Antibody variants against a bulb-type lectin domain

The target is a bulb-type lectin domain-containing protein from Pilimelia terevasa.

Target sequence: MPKGNTLNAGDSIHAVLVGDRDAHFELKMQSDGNLVFRSYLNNGQNYVCWSIGAKGSGARAVYQNDGNFVVYVGNAAKWASDTAGKGGNSVSIDYSDTWYPGTDLWVGDTRINRGCRVP

Starting antibody Fv, numbered sequentially along each chain (H: heavy, L: light; target residues take no prefix): VH: EVQLVESGGGLVKPGGSLRLSCAASGFTVSDDFMNWVRQAPGKGLEWVGRIFDKASGSPTDYAAPVKGRFTISRDDSKNTLYLQMNSLKSEDTAVYYCTTATEERPTGKVNQYWGQGTLVTVSS VL: QSVLTQPPSVSGAPGQRVTISCTGSSSNIGGGYLVYWYQQLPGTAPKLIIYGNNKRPSGVPDRFSASKSGPSASLAITGLQAEDEADYYCQSHDDSENYSVVFGTGTKVTVL

Computed backbone of the complex, before any changes:
């Protein structure tokens, strides 16, 4: 997800685990205003690895050109990654670990969540 | 600088217990995965288990031969990883290492750190 | 517990090329899991020399290279030097035990 883009309520970023097509990872802007990073299996089992808590209906997550990733309800900022000026161009789910094949959540060059465990 | 130092190894009889420590400096153990790997004398490397970061709730996974006998834990105030070994068997004789890895960005460089190891000998 | 199969030993003269095979199965390397390689000098902890199938950490000479094909991987050492005499292990993940870590059986490289 490049800078200037928005996750509206119900939108998500998705990845599949390298080596296990049954395992999925998702960063979702939920309708309750919770931004949730989770893993799930095709059978519906899931694990929430990271979230911000419900922030209110109609929230959107904006990856700003300043490098901050911010959840807004209307004009009010309800959560921020505090990544302004910290480098990088993408909000991403990337496979990079030698000890666990799960994925990390990145805002640009800043790691938000380390290795999302698969259920 | 990142440093890992294992301690607590020694001689123990079969059925006994031992607790290994891994003292860390230069990084925060609760921010990352921590792993135990062992190597029997003259043999290959064998993964023992892992503990996840504190933000993920610190769940643990274990290799089948040690599951139910070994417990990985962490003391965040001491920045120290532990391996509690119970019901020890002769096949648990090995050098035990703690280890972790981190990725740097934007380079994508992977940095991996190992301790020096501590020897556990299980013998009658 | 799953294990990756390596030859017990390989040897070469200084300046030559040696290769080390690492054979897994569909539950590990063959499933698409990444491969890592370690060098272990006598009396020391292992050192990561390849990550992500074919990438070198900083400070690892470019005479070390690796590849992966299907359920197998290979490490190559070109321009073999006396200090390359060590044990070498491949490593990957397996479907079992919430993606257990699996190591190869190890290969001793002897420089003639």

All structures and binding effects described here are computed predictions, not measurements.

The first variant changes H:aspartate 32 to phenylalanine and L:valine 101 to methionine, and is predicted to bind much more weakly. Phenylalanine cannot replace the aspartate's salt bridge with Arg114. Methionine still meets Trp99, but H:Val37 and L:Phe103 lose contact with that ring, suggesting a disturbed pocket. The starting design remains the parent sequence.

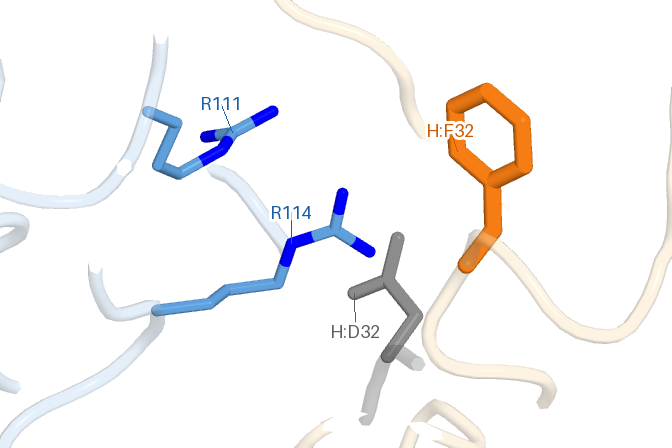
H:aspartate 32 (gray) to phenylalanine (orange), with target Arg111 and Arg114 in blue. The close-ups each come from a single predicted structure, whose polar contacts are dashed; the text goes by what most predictions agree on, which may be fewer bonds.

Changing H:phenylalanine 52 to aspartate, H:aspartate 53 to glutamate, H:arginine 105 to tryptophan and L:glycine 32 to asparagine gives much weaker predicted binding. The variant cannot be placed reliably on the target. Plausible costs are the ring that lay against Tyr100 and Arg117, and the arginine's salt bridge with Asp94.

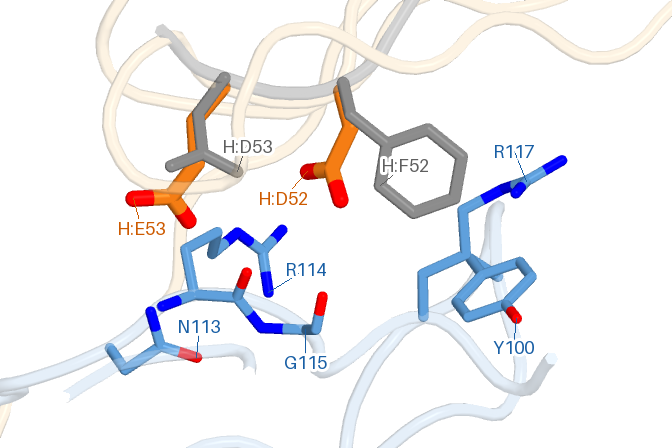
H:phenylalanine 52 to aspartate and H:aspartate 53 to glutamate, overlaid on the earlier pose near Tyr100, Arg114 and Arg117.

With L:tyrosine 33 changed to phenylalanine and L:aspartate 95 to serine, the antibody is predicted to bind more tightly. The ring rests against Gly19 and Pro101 with or without its hydroxyl. Serine makes no lasting contact, but the edit removes a negative charge near Asp20. Relief of repulsion is a likely explanation, though neither edit is tested alone. Both enter the parent sequence.

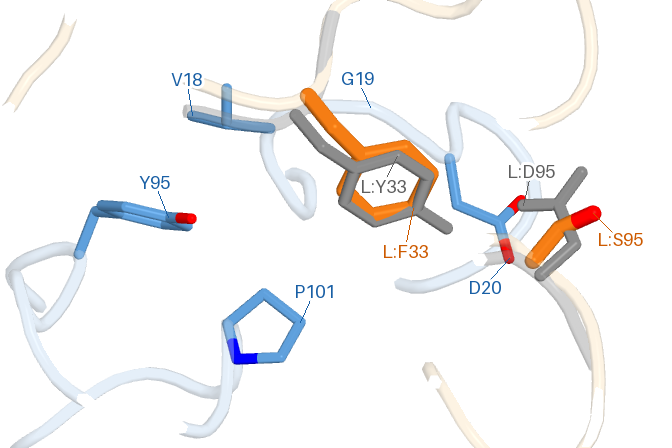
L:tyrosine 33 to phenylalanine and L:aspartate 95 to serine, with Gly19, Asp20 and Pro101.

The next variant changes H:phenylalanine 52 to isoleucine, L:glycine 31 to serine, and L:tyrosine 36 and L:tyrosine 99 to methionine. It is predicted to bind much more weakly. L:Tyr99 hydrogen-bonds to Asp20 and touches Leu17, Tyr100, Pro101 and Val118, whereas its replacement retains only Pro101. H:Ile52 loses Tyr100. New contacts, including L:Met36 against Trp99, apparently cannot make up for the lost aromatic surfaces.

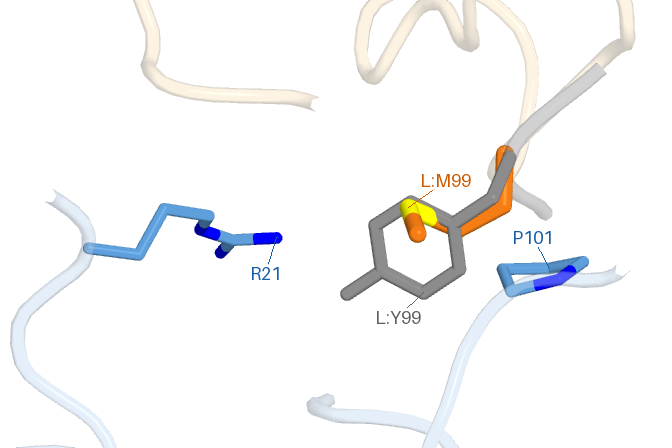
L:tyrosine 99 to methionine near Arg21 and Pro101, with the old binder overlaid on the new pose.

Changing H:phenylalanine 33 to leucine, H:alanine 101 to tyrosine, L:tyrosine 51 to methionine and L:asparagine 98 to glutamate leaves predicted binding about the same. H:Tyr101 settles against Asp97 and Thr98. However, leucine gives up Arg114 and Gly115, methionine leaves Asp97, and glutamate loses the hydrogen bond to Tyr100. Gains and losses may cancel, and the parent sequence stands.

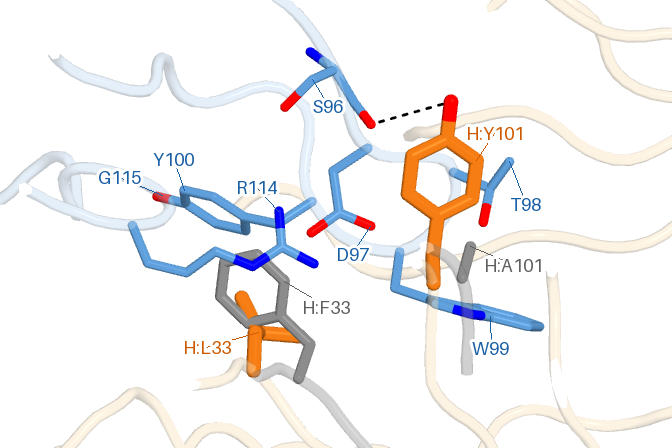
H:alanine 101 to tyrosine and H:phenylalanine 33 to leucine, with Asp97, Thr98, Tyr100 and Arg114.

A variant taking H:aspartate 53 to alanine, H:serine 56 to leucine, H:valine 110 to isoleucine and H:glutamine 112 to glutamate is predicted to bind more tightly. In the second heavy-chain loop, leucine preserves a backbone hydrogen bond to Tyr47 and adds nonpolar contact with Cys49. The other new residues have no persistent partner, and the glutamine's contact with Trp99 disappears. Leucine may contribute, but its share cannot be separated. All four edits are carried forward.

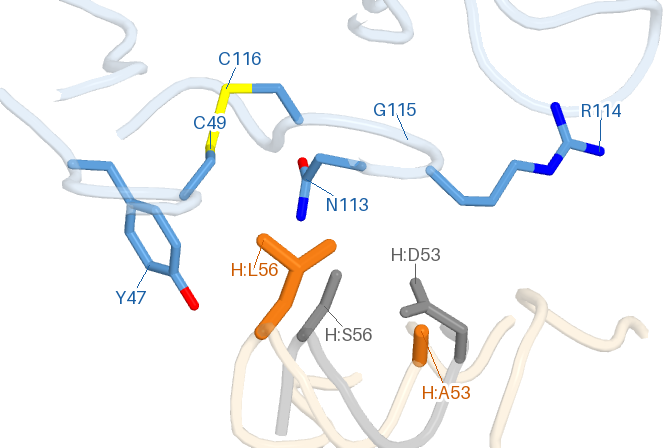
H:serine 56 to leucine and H:aspartate 53 to alanine, with Tyr47, Cys49 and Arg114.

When H:phenylalanine 33 goes to tryptophan, and H:leucine 56, H:threonine 102 and L:phenylalanine 33 each go to serine, predicted binding weakens. Tryptophan reaches Thr98 and Trp99 but leaves Asp97 and Gly115, while H:Ser56 trades packing for hydrogen bonds. H:Ser102 lacks threonine's hydrogen bonds to Arg111 and Arg114, and L:Ser33 seems too small to cover Leu17 and Pro101.

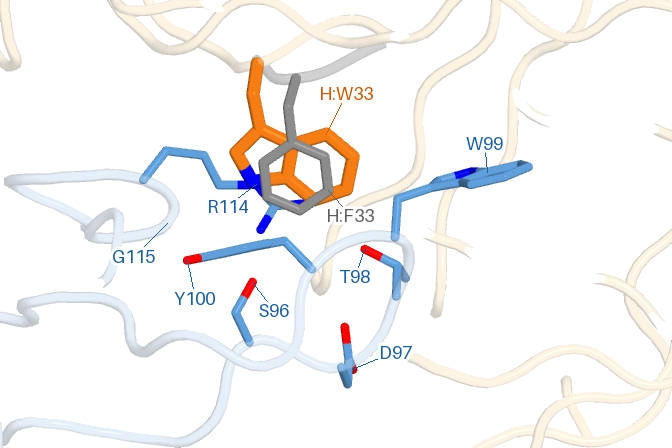
H:phenylalanine 33 to tryptophan, with Thr98, Trp99, Tyr100 and Arg114.

Another variant changes H:phenylalanine 52 to serine, H:leucine 56 to histidine, H:arginine 105 to methionine and L:tyrosine 36 to asparagine. It is predicted to bind much more weakly, with a placement too uncertain to reveal new contacts. The edits remove side chains lying against Tyr100, Arg117, Cys49 and Thr98, and uncharged methionine cannot form the salt bridge with Asp94.

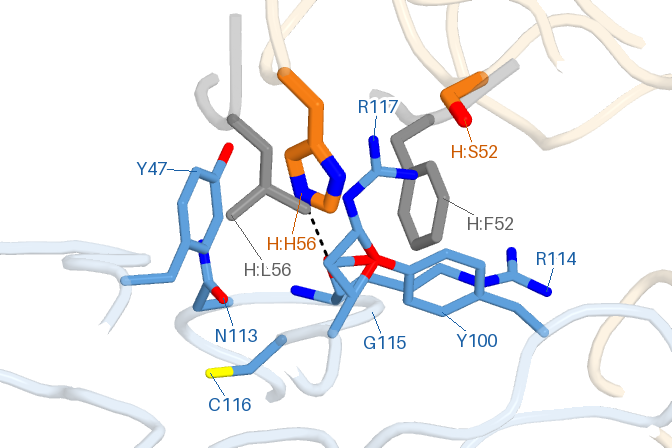
H:leucine 56 to histidine and H:phenylalanine 52 to serine, with Tyr47, Tyr100 and Arg117.

Taking H:phenylalanine 52 to methionine, H:alanine 101 to proline, and H:leucine 56 and H:threonine 102 to serine weakens predicted binding. Methionine, bulky and nonpolar, keeps the ring's partners, Tyr100 and Arg117. H:Ser102 bonds to Thr98 and Arg114 but no longer to Arg111. Packing with Cys49 and the alanine's backbone bond to Arg114 also go, so the cost may be shared.

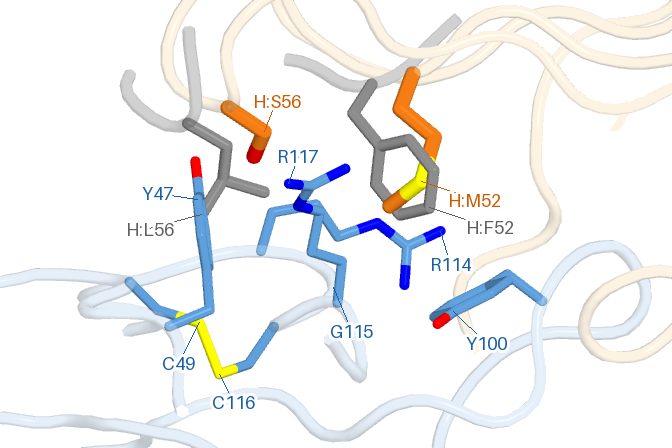
H:leucine 56 to serine and H:phenylalanine 52 to methionine, with Cys49, Tyr100 and Arg117.

With H:alanine 55 changed to leucine, H:threonine 102 to serine, H:glutamate 103 to aspartate and L:phenylalanine 33 to tyrosine, the antibody is predicted to bind much more weakly. Both edited positions in the third heavy-chain loop lose hydrogen bonds to Arg111, although aspartate meets Trp106. Tyrosine keeps only Pro101, and leucine finds no partner. Elsewhere, Arg117 parts from H:Pro59 and H:Asp61, suggesting a wider shift.

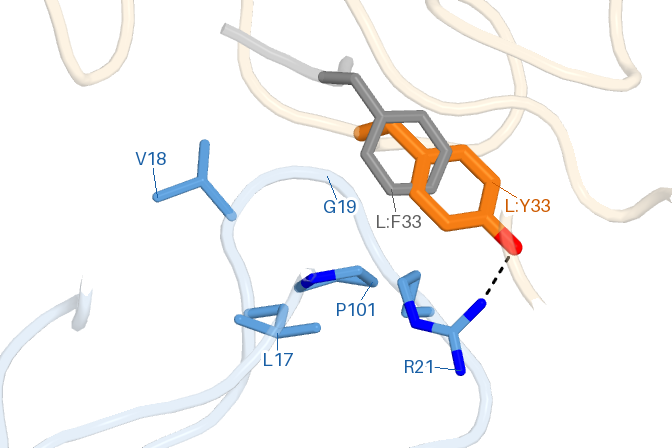
L:phenylalanine 33 to tyrosine, with Leu17, Gly19 and Pro101.

Pairing H:phenylalanine 52 to tryptophan with L:glycine 31 to aspartate makes predicted binding much weaker. Tryptophan still touches Tyr100 and Arg117, but its bulk may displace neighbors: H:Asp61 loses its salt bridge to Arg117, and L:Asn98 its hydrogen bond to Tyr100. The new aspartate also brings a potentially repulsive charge toward Asp20.

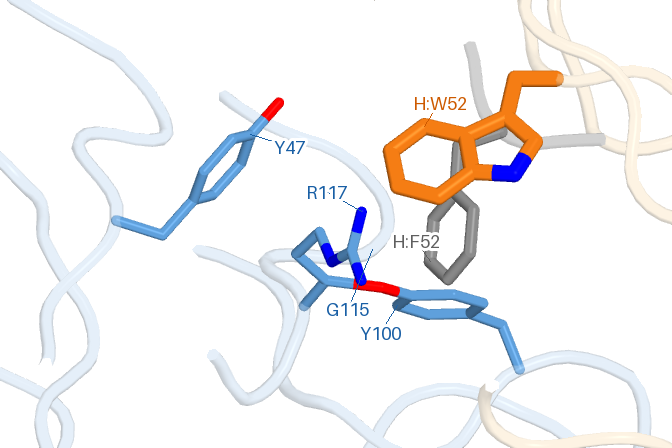
H:phenylalanine 52 to tryptophan, with Tyr100 and Arg117.

A variant changing H:proline 59 to leucine and L:phenylalanine 33 to glutamine is predicted to bind much more weakly. Leucine retains Arg117 and adds Tyr47. Glutamine exchanges the ring's contacts with Leu17, Gly19 and Pro101 for a hydrogen bond to the Val18 backbone, probably a poor trade on this nonpolar patch. L:His93 and L:Asn98 also lose hydrogen bonds to Tyr100.

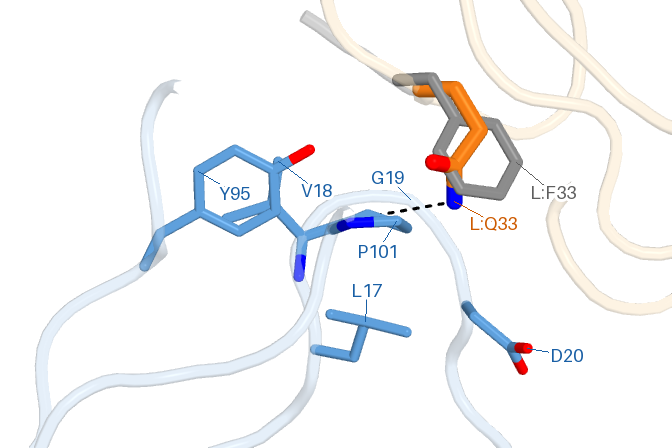
L:phenylalanine 33 to glutamine, with Leu17, Val18, Gly19 and Pro101.

Changing H:threonine 100 to leucine and L:leucine 34 to tyrosine has no clear effect on predicted binding. H:Leu100, like threonine, only grazes Trp99. Tyrosine keeps Val18 and extends to Tyr95, while elsewhere H:Glu112 engages Trp99 and H:Pro106 leaves Asp109. The added contacts bring no evident net benefit, and neither edit is kept.

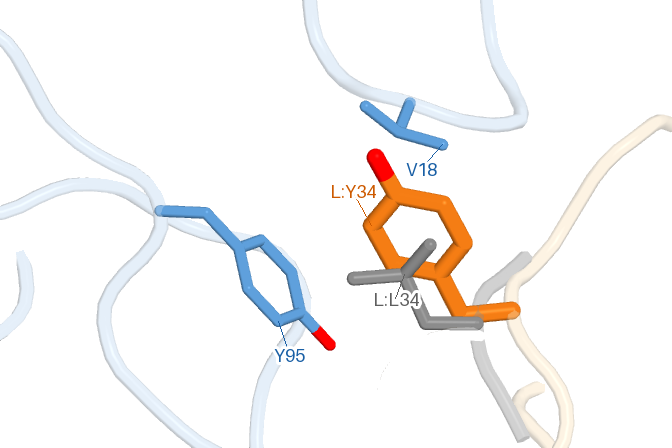
L:leucine 34 to tyrosine, with Val18 and Tyr95.

When H:asparagine 111 goes to lysine and L:glycine 31 to alanine, predicted binding is essentially unchanged. The heavy-chain position has no regular partner before or after, and the light-chain position merely brushes Gly19, consistent with both being peripheral. The parent sequence is retained.

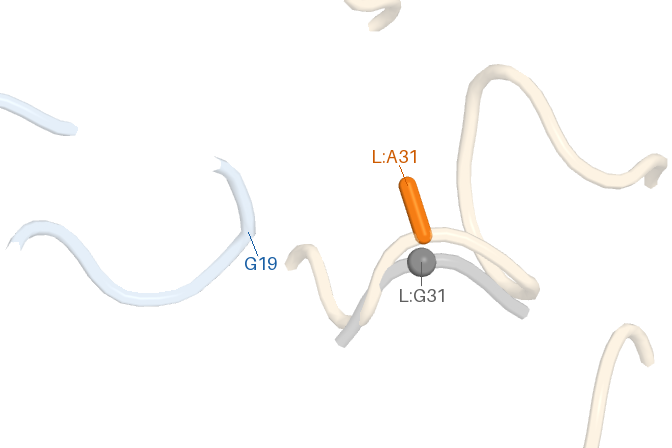
L:glycine 31 to alanine, with Gly19.

The variant taking H:phenylalanine 52 to alanine, H:leucine 56 and L:phenylalanine 33 to serine, and L:asparagine 98 to threonine is predicted to bind much more weakly. Both rings' contacts vanish, as does the asparagine's bond to Tyr100. Unedited residues also lose hydrogen bonds to the backbone of Thr98 and Trp99. The hold on this target loop appears to loosen, despite new bonds from H:Ser56 to Asn113 and Arg114.

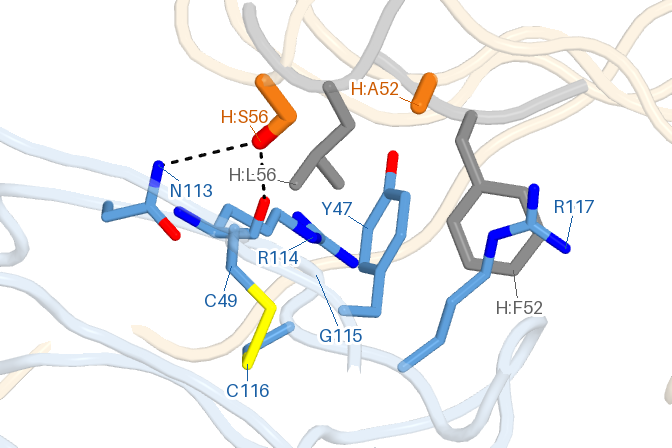
H:leucine 56 to serine and H:phenylalanine 52 to alanine, with Cys49, Asn113, Arg114 and Arg117.

The best design is therefore the parent sequence carrying L:Phe33, L:Ser95, H:Ala53, H:Leu56, H:Ile110 and H:Glu112. It is predicted to bind much more tightly than the starting antibody, and its interface is modelled with confidence.

Final sequence: VH: EVQLVESGGGLVKPGGSLRLSCAASGFTVSDDFMNWVRQAPGKGLEWVGRIFAKALGSPTDYAAPVKGRFTISRDDSKNTLYLQMNSLKSEDTAVYYCTTATEERPTGKINEYWGQGTLVTVSS VL: QSVLTQPPSVSGAPGQRVTISCTGSSSNIGGGFLVYWYQQLPGTAPKLIIYGNNKRPSGVPDRFSASKSGPSASLAITGLQAEDEADYYCQSHDSSENYSVVFGTGTKVTVL

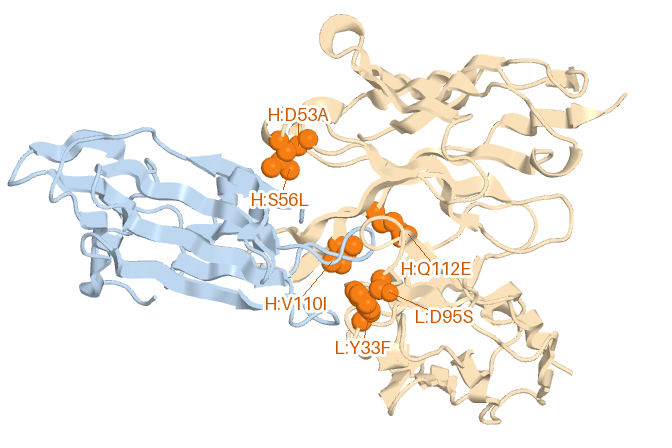
The final complex, with the target pale blue, the binder pale orange and side chains that differ from the start as orange spheres.

Against this target, the predictions favor a binder that encloses the loop from Thr98 to Pro101. Nonpolar side chains, including H:Val37, L:Val101 and L:Phe103, surround Trp99, while H:Arg50, L:Gln91 and L:His93 hydrogen-bond to the loop's backbone. Aromatic rings appear best suited to the flanks: H:Phe52 against Tyr100 and Arg117, and L:Phe33 and L:Tyr99 against Leu17 and Pro101. Opposite charges pair H:Asp32 with Arg114, H:Asp61 with Arg117 and H:Arg105 with Asp94. The favored design also offers hydrogen bonds from H:Thr102, nonpolar H:Leu56 beside Cys49, and neutral L:Ser95 in place of an acid.

The predictions argue against small or polar replacements for the flanking rings, extra bulk at H:Phe52, broken salt bridges and negative charge near Asp20. Because every variant combines edits, each of these preferences remains an inference.